A phenylalanine in the target's last strand lies among the hydrophobic side chains that an 83-residue minibinder is modelled to cover. The target is a FecR protein domain-containing protein from Psychromonas. Every structure and binding outcome described here comes from computation, and none has been measured.

Target sequence: MYSIHHAKGICMGTRVFSYVILALSLSCFSAHADPAFIGTIKTLQGKVSIQVGSSTFVAQVNDKLYEGYLIATQDHSNIGLVFIDGTQLSIGPSSQVIINRYLFSPKQKQYSFDVMIEKGCAIYSSGKLGELSPDSIKVQTPEATIGVRGTKFLVEVE

Starting binder: MKYLQIFVNLIDVIKSLELYPFKKKGYSVFEFTYKSGRKIYIYVSKYGVKIRDENGKLLDEVILSEEERNSDIDIVILIRLND

This is the structural model for those sequences.
């Protein structure tokens, strides 16, 4: 009597169906970019929280980025962001960074990169946005706004 | 007394200039806008750093020695936030 085969067939059929739907969804999702999507979390160490409006969640690698995200790192924590144009922003420990505005639309010649470093430190590295429209880059701090053309730099806000 | 600190690696500046050759200026520029609206401009090249006001008046400069230009150095720029 093969009651083991019956249980095996049921589990296998359910798993195959679920994986096929999930795989097709991932393929379709890869073919379709979210319209509001501006970047991805590429690296993460320690615990990093993201706040948007009244909602707060814990960041994970491969999470999508959106305008209005407030990113808060703890001690011994950091996070690496890659925007859709290839701009990189690495956020160090004990930091708070807000993504105020991001626009990368080369066909319409519309560009904006505006981040606020409330405290802590971040490393900016230029992407295509900085190559095409360096004047559209603003790195804000509580006391001053930094415009930059064509370089990588670290900013520390006390 | 508060300062904004900017760290720029000289090799990264040189590599940055190679990536964006359409400017052909040989330097990177930082524009600092204070809360007052006052601006200063910081020019970083392989030869050193120049700081100018909105009118182009030279406020400060550091000229790298030949030995420093051939070294892997970090340039630390301290901006006094209270003017």
């Amino acid at each position: 009597m093969y009651s083991i085969h019956h249980a095996k067939g049921i589990c296998m059929g359910t798993r195959v169906f679920s994986y096929v739907i999930l795989a097709l969804s991932l393929s379709c999702f890869s073919a379709h970019a979210d319209p509001a999507f501006i970047g991805t979390i590429k690296t993460l160490q320690g615990k990093v929280s993201i706040q948007v409006g009244s909602s707060t969640f814990v960041a994970q690698v491969n999470d999508k980025l959106y305008e209005g995200y407030l990113i808060a790192t703890q001690d011994h924590s950091n996070i690496g962001l890659v925007f859709i144009d290839g701009t990189q922003l690495s956020i160090g420990p004990s930091s708070q960074v807000i993504i105020n505005r991001y626009l990368f639309s080369p066909k319409q010649k519309q560009y904006s990169f505006d981040v606020m470093i409330e405290k802590g430190c971040a490393i900016y590295s230029s992407g295509k946005l900085g190559e095409l429209s360096p004047d559209s880059i603003k790195v804000q701090t509580p006391e001053a706004t930094i415009g930059v053309r064509g370089t990588k730099f670290l900013v520390e806000v006390e | 007394m508060k300062y904004l600190q900017i760290f720029v690696n000289l090799i990264d500046v040189i590599k940055s200039l190679e990536l964006y050759p359409f400017k052909k200026k040989g330097y990177s520029v930082f524009e600092f806008t204070y809360k007052s609206g006052r601006k200063i401009y910081i020019y970083v090249s392989k030869y050193g750093v120049k700081i100018r006001d909105e009118n182009g008046k030279l406020l400060d400069e550091v000229i790298l020695s030949e030995e420093e230009r051939n070294s892997d150095i970090d340039i630390v720029i301290l901006i006094r936030l209270n003017d």

In the starting design, which is the first reference, binder strand 1 pairs through its backbone with target L154 and E156, and strand 2 with target T145, G147 and R149. Binder I6 and F30 both rest against that phenylalanine, target F153.

Step 1 tests L4F, which is predicted to leave the binder less able to bind the target. The strand 1 leucine lies against target T141 and I146, whereas the variant cannot be placed reliably on the target. The ring may be too bulky for this spot. The reference is unchanged.

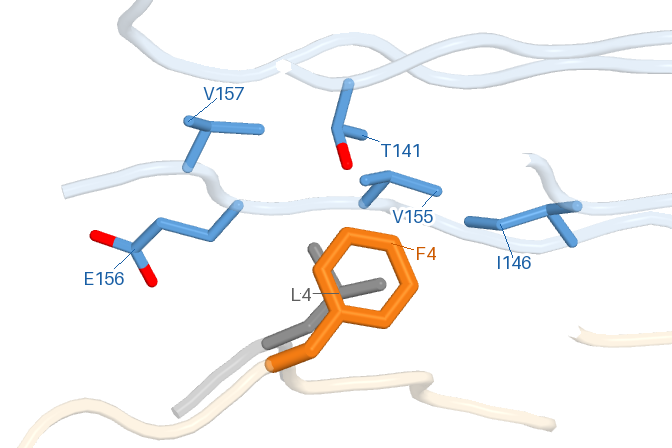
L4F overlaid on the earlier pose near target T141, I146 and V155, with the old side chain gray, the new one orange and target residues blue. The close-ups each come from a single predicted structure, whose polar contacts are dashed; only those that persist from model to model count as bonds in the text.

If K35I is introduced, in step 2, binding is expected to stay about the same. The loop lysine hydrogen-bonds to the backbone of target P142 and leans on target E143. Isoleucine keeps that packing and trades the P142 bond for a backbone bond to E143. New hydrogen bonds elsewhere, to target H5, H6 and A7, bring no net gain, and K35 stays.

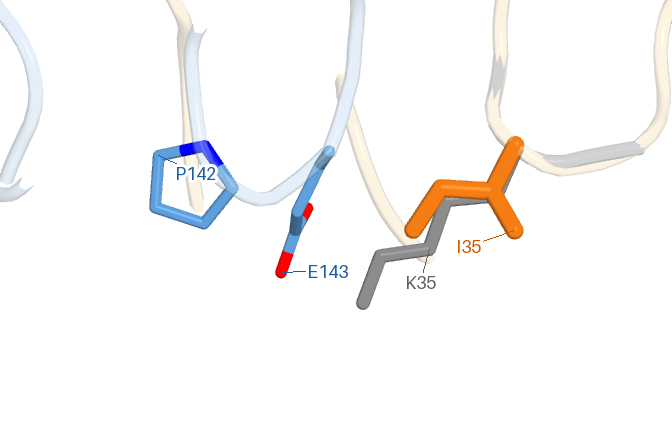
K35I beside target P142 and E143, with the old binder overlaid on the new pose.

Predicted binding after Y34H, step 3, is tentatively unchanged. Either ring at this strand 2 position only grazes target E143 and A144, which probably explains the indifference. The mutation is not kept.

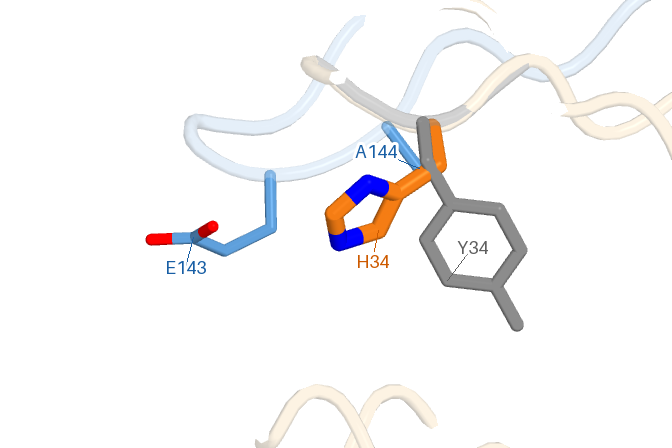
Y34H near target E143 and A144, shown in the new pose.

Computed affinity following V29H, step 4, is maintained. Both residues pair through the strand 2 backbone with target R149, and histidine adds packing and another hydrogen bond to that arginine. These polar contacts may do little more than replace bonds to water. The reference keeps V29.

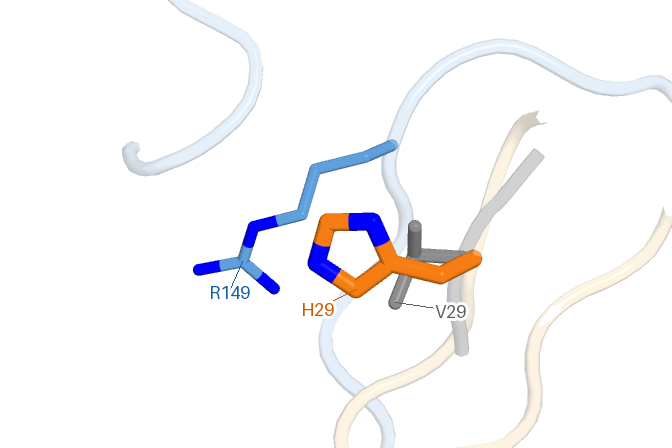
V29H beside target R149, shown in the new pose.

All told, the Q5K variant of step 5 is predicted to bind the target more strongly. Lysine preserves the strand 1 backbone bond to target E156 and also lies against that residue, while binder K35 gains a backbone bond to target E143. A long, positive side chain plausibly suits the neighbouring glutamate, although no salt bridge appears in this model. Q5K becomes the reference.

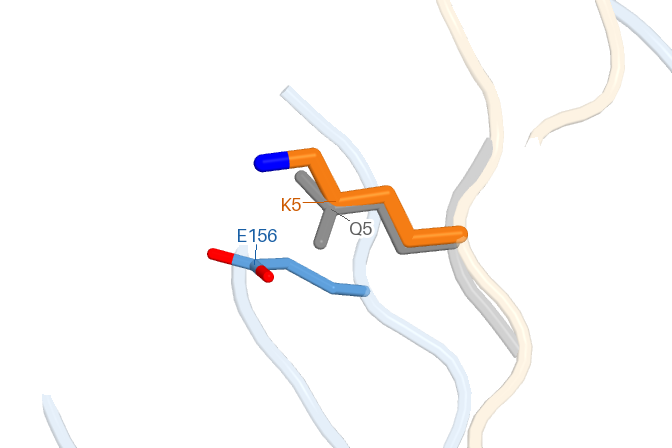
Q5K beside target E156, shown in the new pose.

In step 6, E31T is expected to leave the binder just as able to bind. Glutamate and threonine make the same backbone hydrogen bond to target G147, so the side chain seems to matter little. E31 is retained.

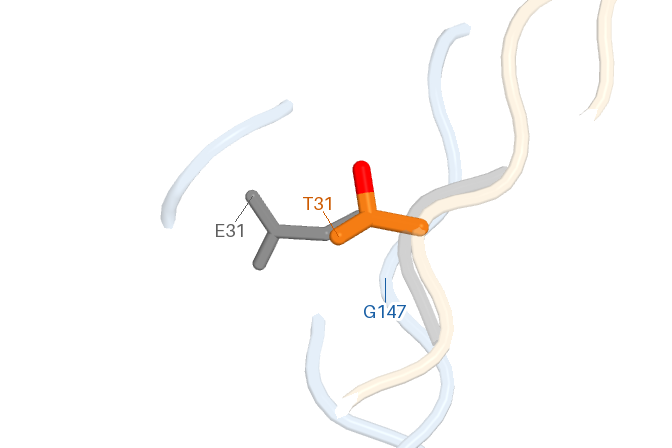
E31T opposite target G147.

If F22H is introduced, in step 7, modelled binding stays about the same. In the reference, this loop phenylalanine rests on target R149 and G150, while histidine merely brushes target E131. Binder Y20 gains packing against E131, which may offset the loss. The mutation is set aside.

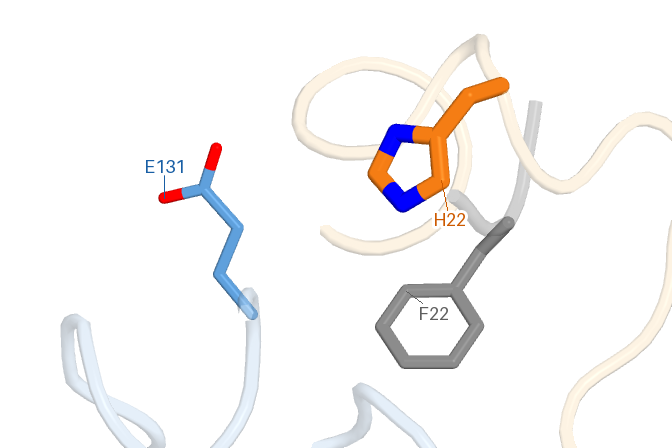
F22H near target E131, shown in the new pose.

Predicted binding after F30Y, step 8, is greatly reduced. The strand 2 phenylalanine sits against target V148 and F153, and the tyrosine variant has no dependable placement. The only addition is a hydroxyl, which suggests that this hydrophobic patch lacks either room or a hydrogen-bond partner for it. F30 stays.

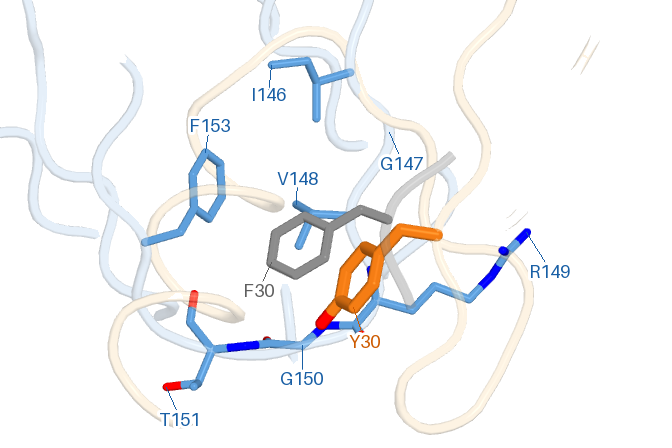
F30Y overlaid on the earlier pose among target I146, V148, T151 and F153.

Computed affinity following L4F/F7I, step 9, decreases. Binder F4 touches target T141, I146 and V155 but lacks the leucine's contact with target V157. Binder I7 keeps the backbone bond and packing with target L154. Salt bridges form from binder K5 and D12 to target E156 and K152, respectively, without rescuing the variant. Step 1 makes L4F the likelier cause, but F7I is not tested alone. Neither is kept.

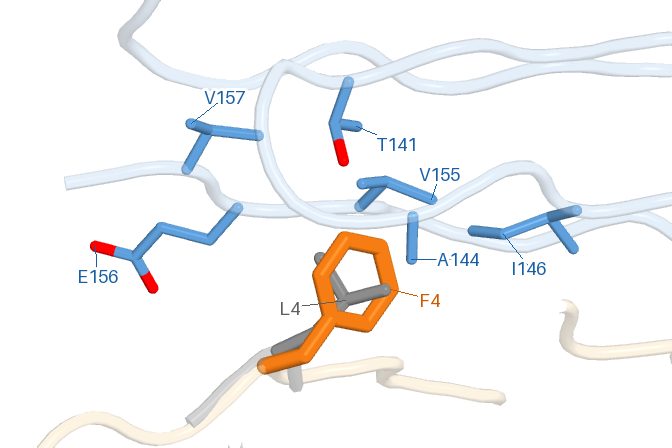
L4F in the double mutant, among target T141, I146, V155 and V157.

Overall, the I6A variant of step 10 is predicted to bind more weakly. Isoleucine reaches from strand 1 to target F153, whereas alanine makes only a glancing contact with target L154. A methyl group is probably too short to cover the ring. The reference keeps I6.

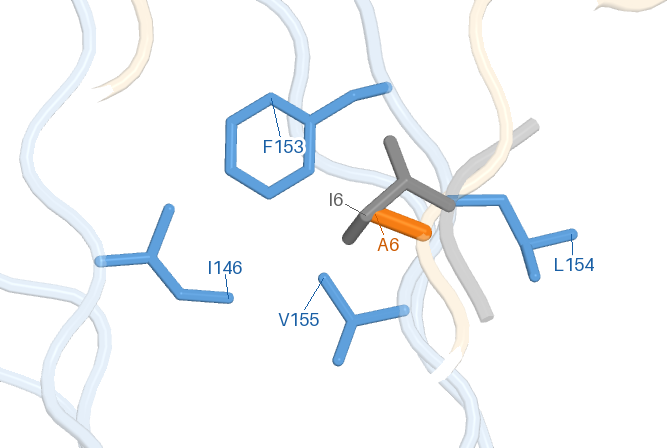
I6A near target I146, F153, L154 and V155.

In step 11, F7V is predicted to leave the binder better able to bind. Valine retains both the backbone bond and the packing with target L154, and binder K5 gains a salt bridge to target E156. The contacts at position 7 do not explain the gain. Valine's preference for strands may help; isoleucine shares it, but any benefit in step 9 could have been masked by L4F. The reference is now Q5K/F7V.

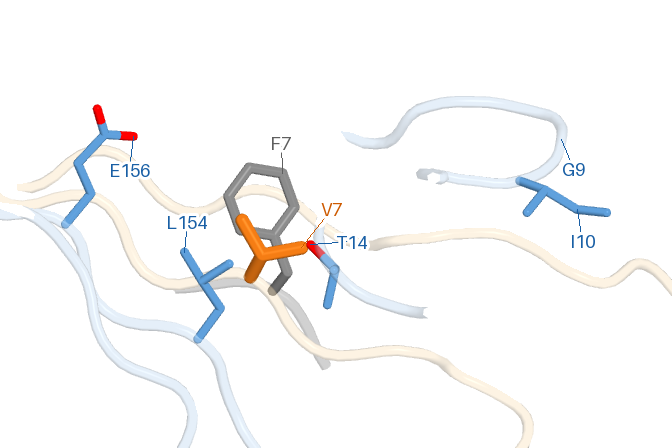
F7V near target I10, L154 and E156.

If R80E is introduced, in step 12, binding is expected to remain much the same. Neither residue makes a lasting target contact from strand 6, consistent with a charge reversal having little effect. The reference is unchanged.

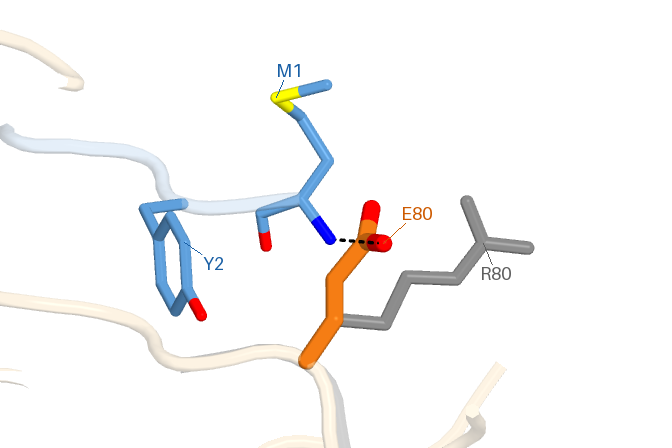
R80E with target M1 and Y2.

Predicted binding after S28E/R80P, step 13, is tentatively improved. Binder S28 in strand 2 rests against target T151; glutamate instead lies on target G150 and hydrogen-bonds to both the backbone and side chain of T151. Binder P80 meets target M1 and Y2, where arginine had no stable contact. The pose also shifts, with binder V8 reaching target F153 and binder F30 leaving target T151. Neither mutation can be credited separately, and both enter the reference.

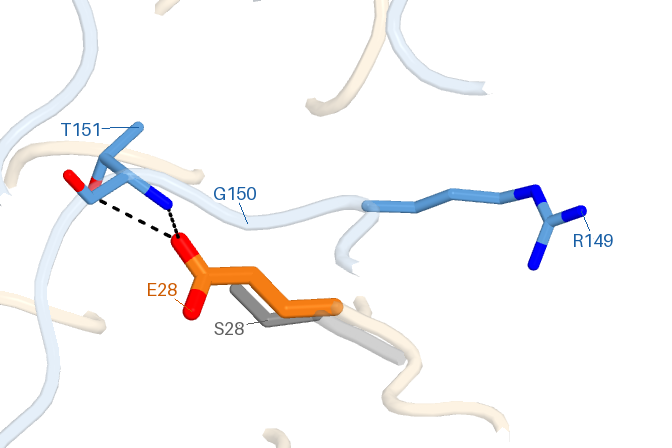
S28E beside target R149, G150 and T151.

Computed affinity following K23L, step 14, increases. The loop lysine has no persistent target contact, but leucine settles against target R149. It may cover the arginine's aliphatic stem while removing a like charge. Nearby, binder Y20 gains contact with target T151, and binder F22 with target E131 and P134. Binder L4 loses target V157, and binder E28 loses its bond to the T151 backbone. K23L joins the reference.

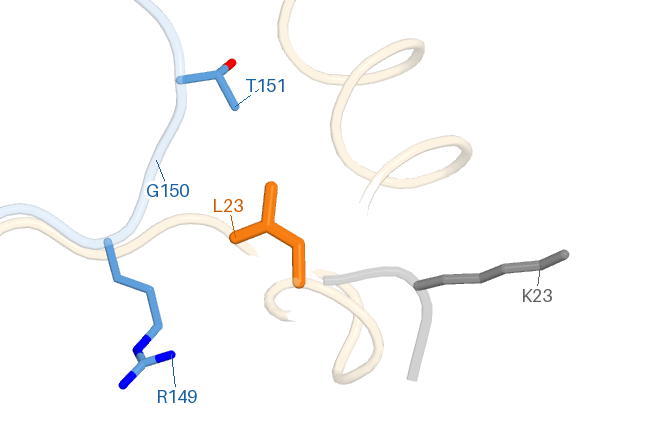
K23L near target R149, G150 and T151, shown in the new pose.

All told, the D12N variant of step 15 is predicted to bind no differently. The helix 1 aspartate only skims target K152, while asparagine hydrogen-bonds to target T151 and binder E28 regains its bond to that residue's backbone. As in step 4, extra hydrogen bonds bring no evident advantage, and D12 stays.

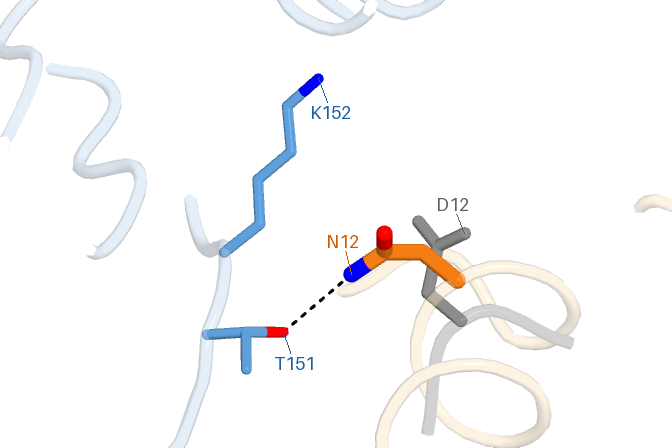
D12N near target T151 and K152.

In step 16, Y34S is expected to leave the binder just as able to bind. Tyrosine lightly touches target Y2, E143 and A144, and serine only the latter two, with some rearrangement of nearby packing. Together with Y34H, this suggests that the position does not need a ring. The mutation is not adopted.

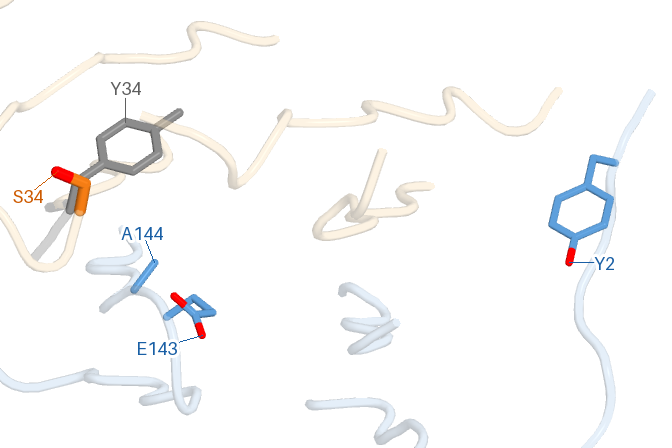
Y34S near target Y2, E143 and A144.

The best design of the series is Q5K/F7V/K23L/S28E/R80P. It is predicted to bind far better than the start, and its interface is modelled with confidence.

Final binder: MKYLKIVVNLIDVIKSLELYPFLKKGYEVFEFTYKSGRKIYIYVSKYGVKIRDENGKLLDEVILSEEERNSDIDIVILIPLND

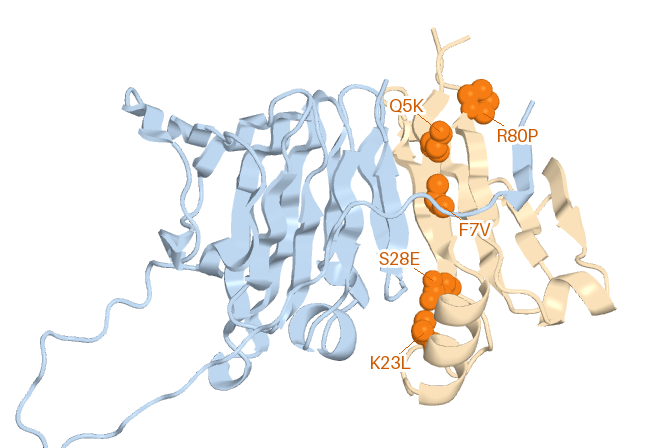
The whole final complex, with the target pale blue, the binder pale orange and side chains that differ from the start as orange spheres.

The predictions favor a binder that pairs two strands with the target, along T145 to R149 and L154 to E156, and fits hydrophobic side chains closely over target I146, V148, F153 and V155. On the binder, this means leucine at position 4, a sizeable aliphatic residue such as isoleucine at 6, and above all phenylalanine rather than tyrosine at 30.

Around that core, they favor lysine at binder position 5 beside target E156, valine at 7 against target L154, and leucine at 23 against target R149. Glutamate at 28 and proline at 80 are supported only as a pair. In the final model, binder strand 6 also pairs with target S3, H5 and A7, a contact whose contribution is not isolated.

The changes they disfavor are an aromatic ring at binder position 4, truncation at 6 and a ring hydroxyl at 30. The substitutions tried at 12, 22, 29, 31, 34 and 35 leave predicted binding about the same, even where they add hydrogen bonds.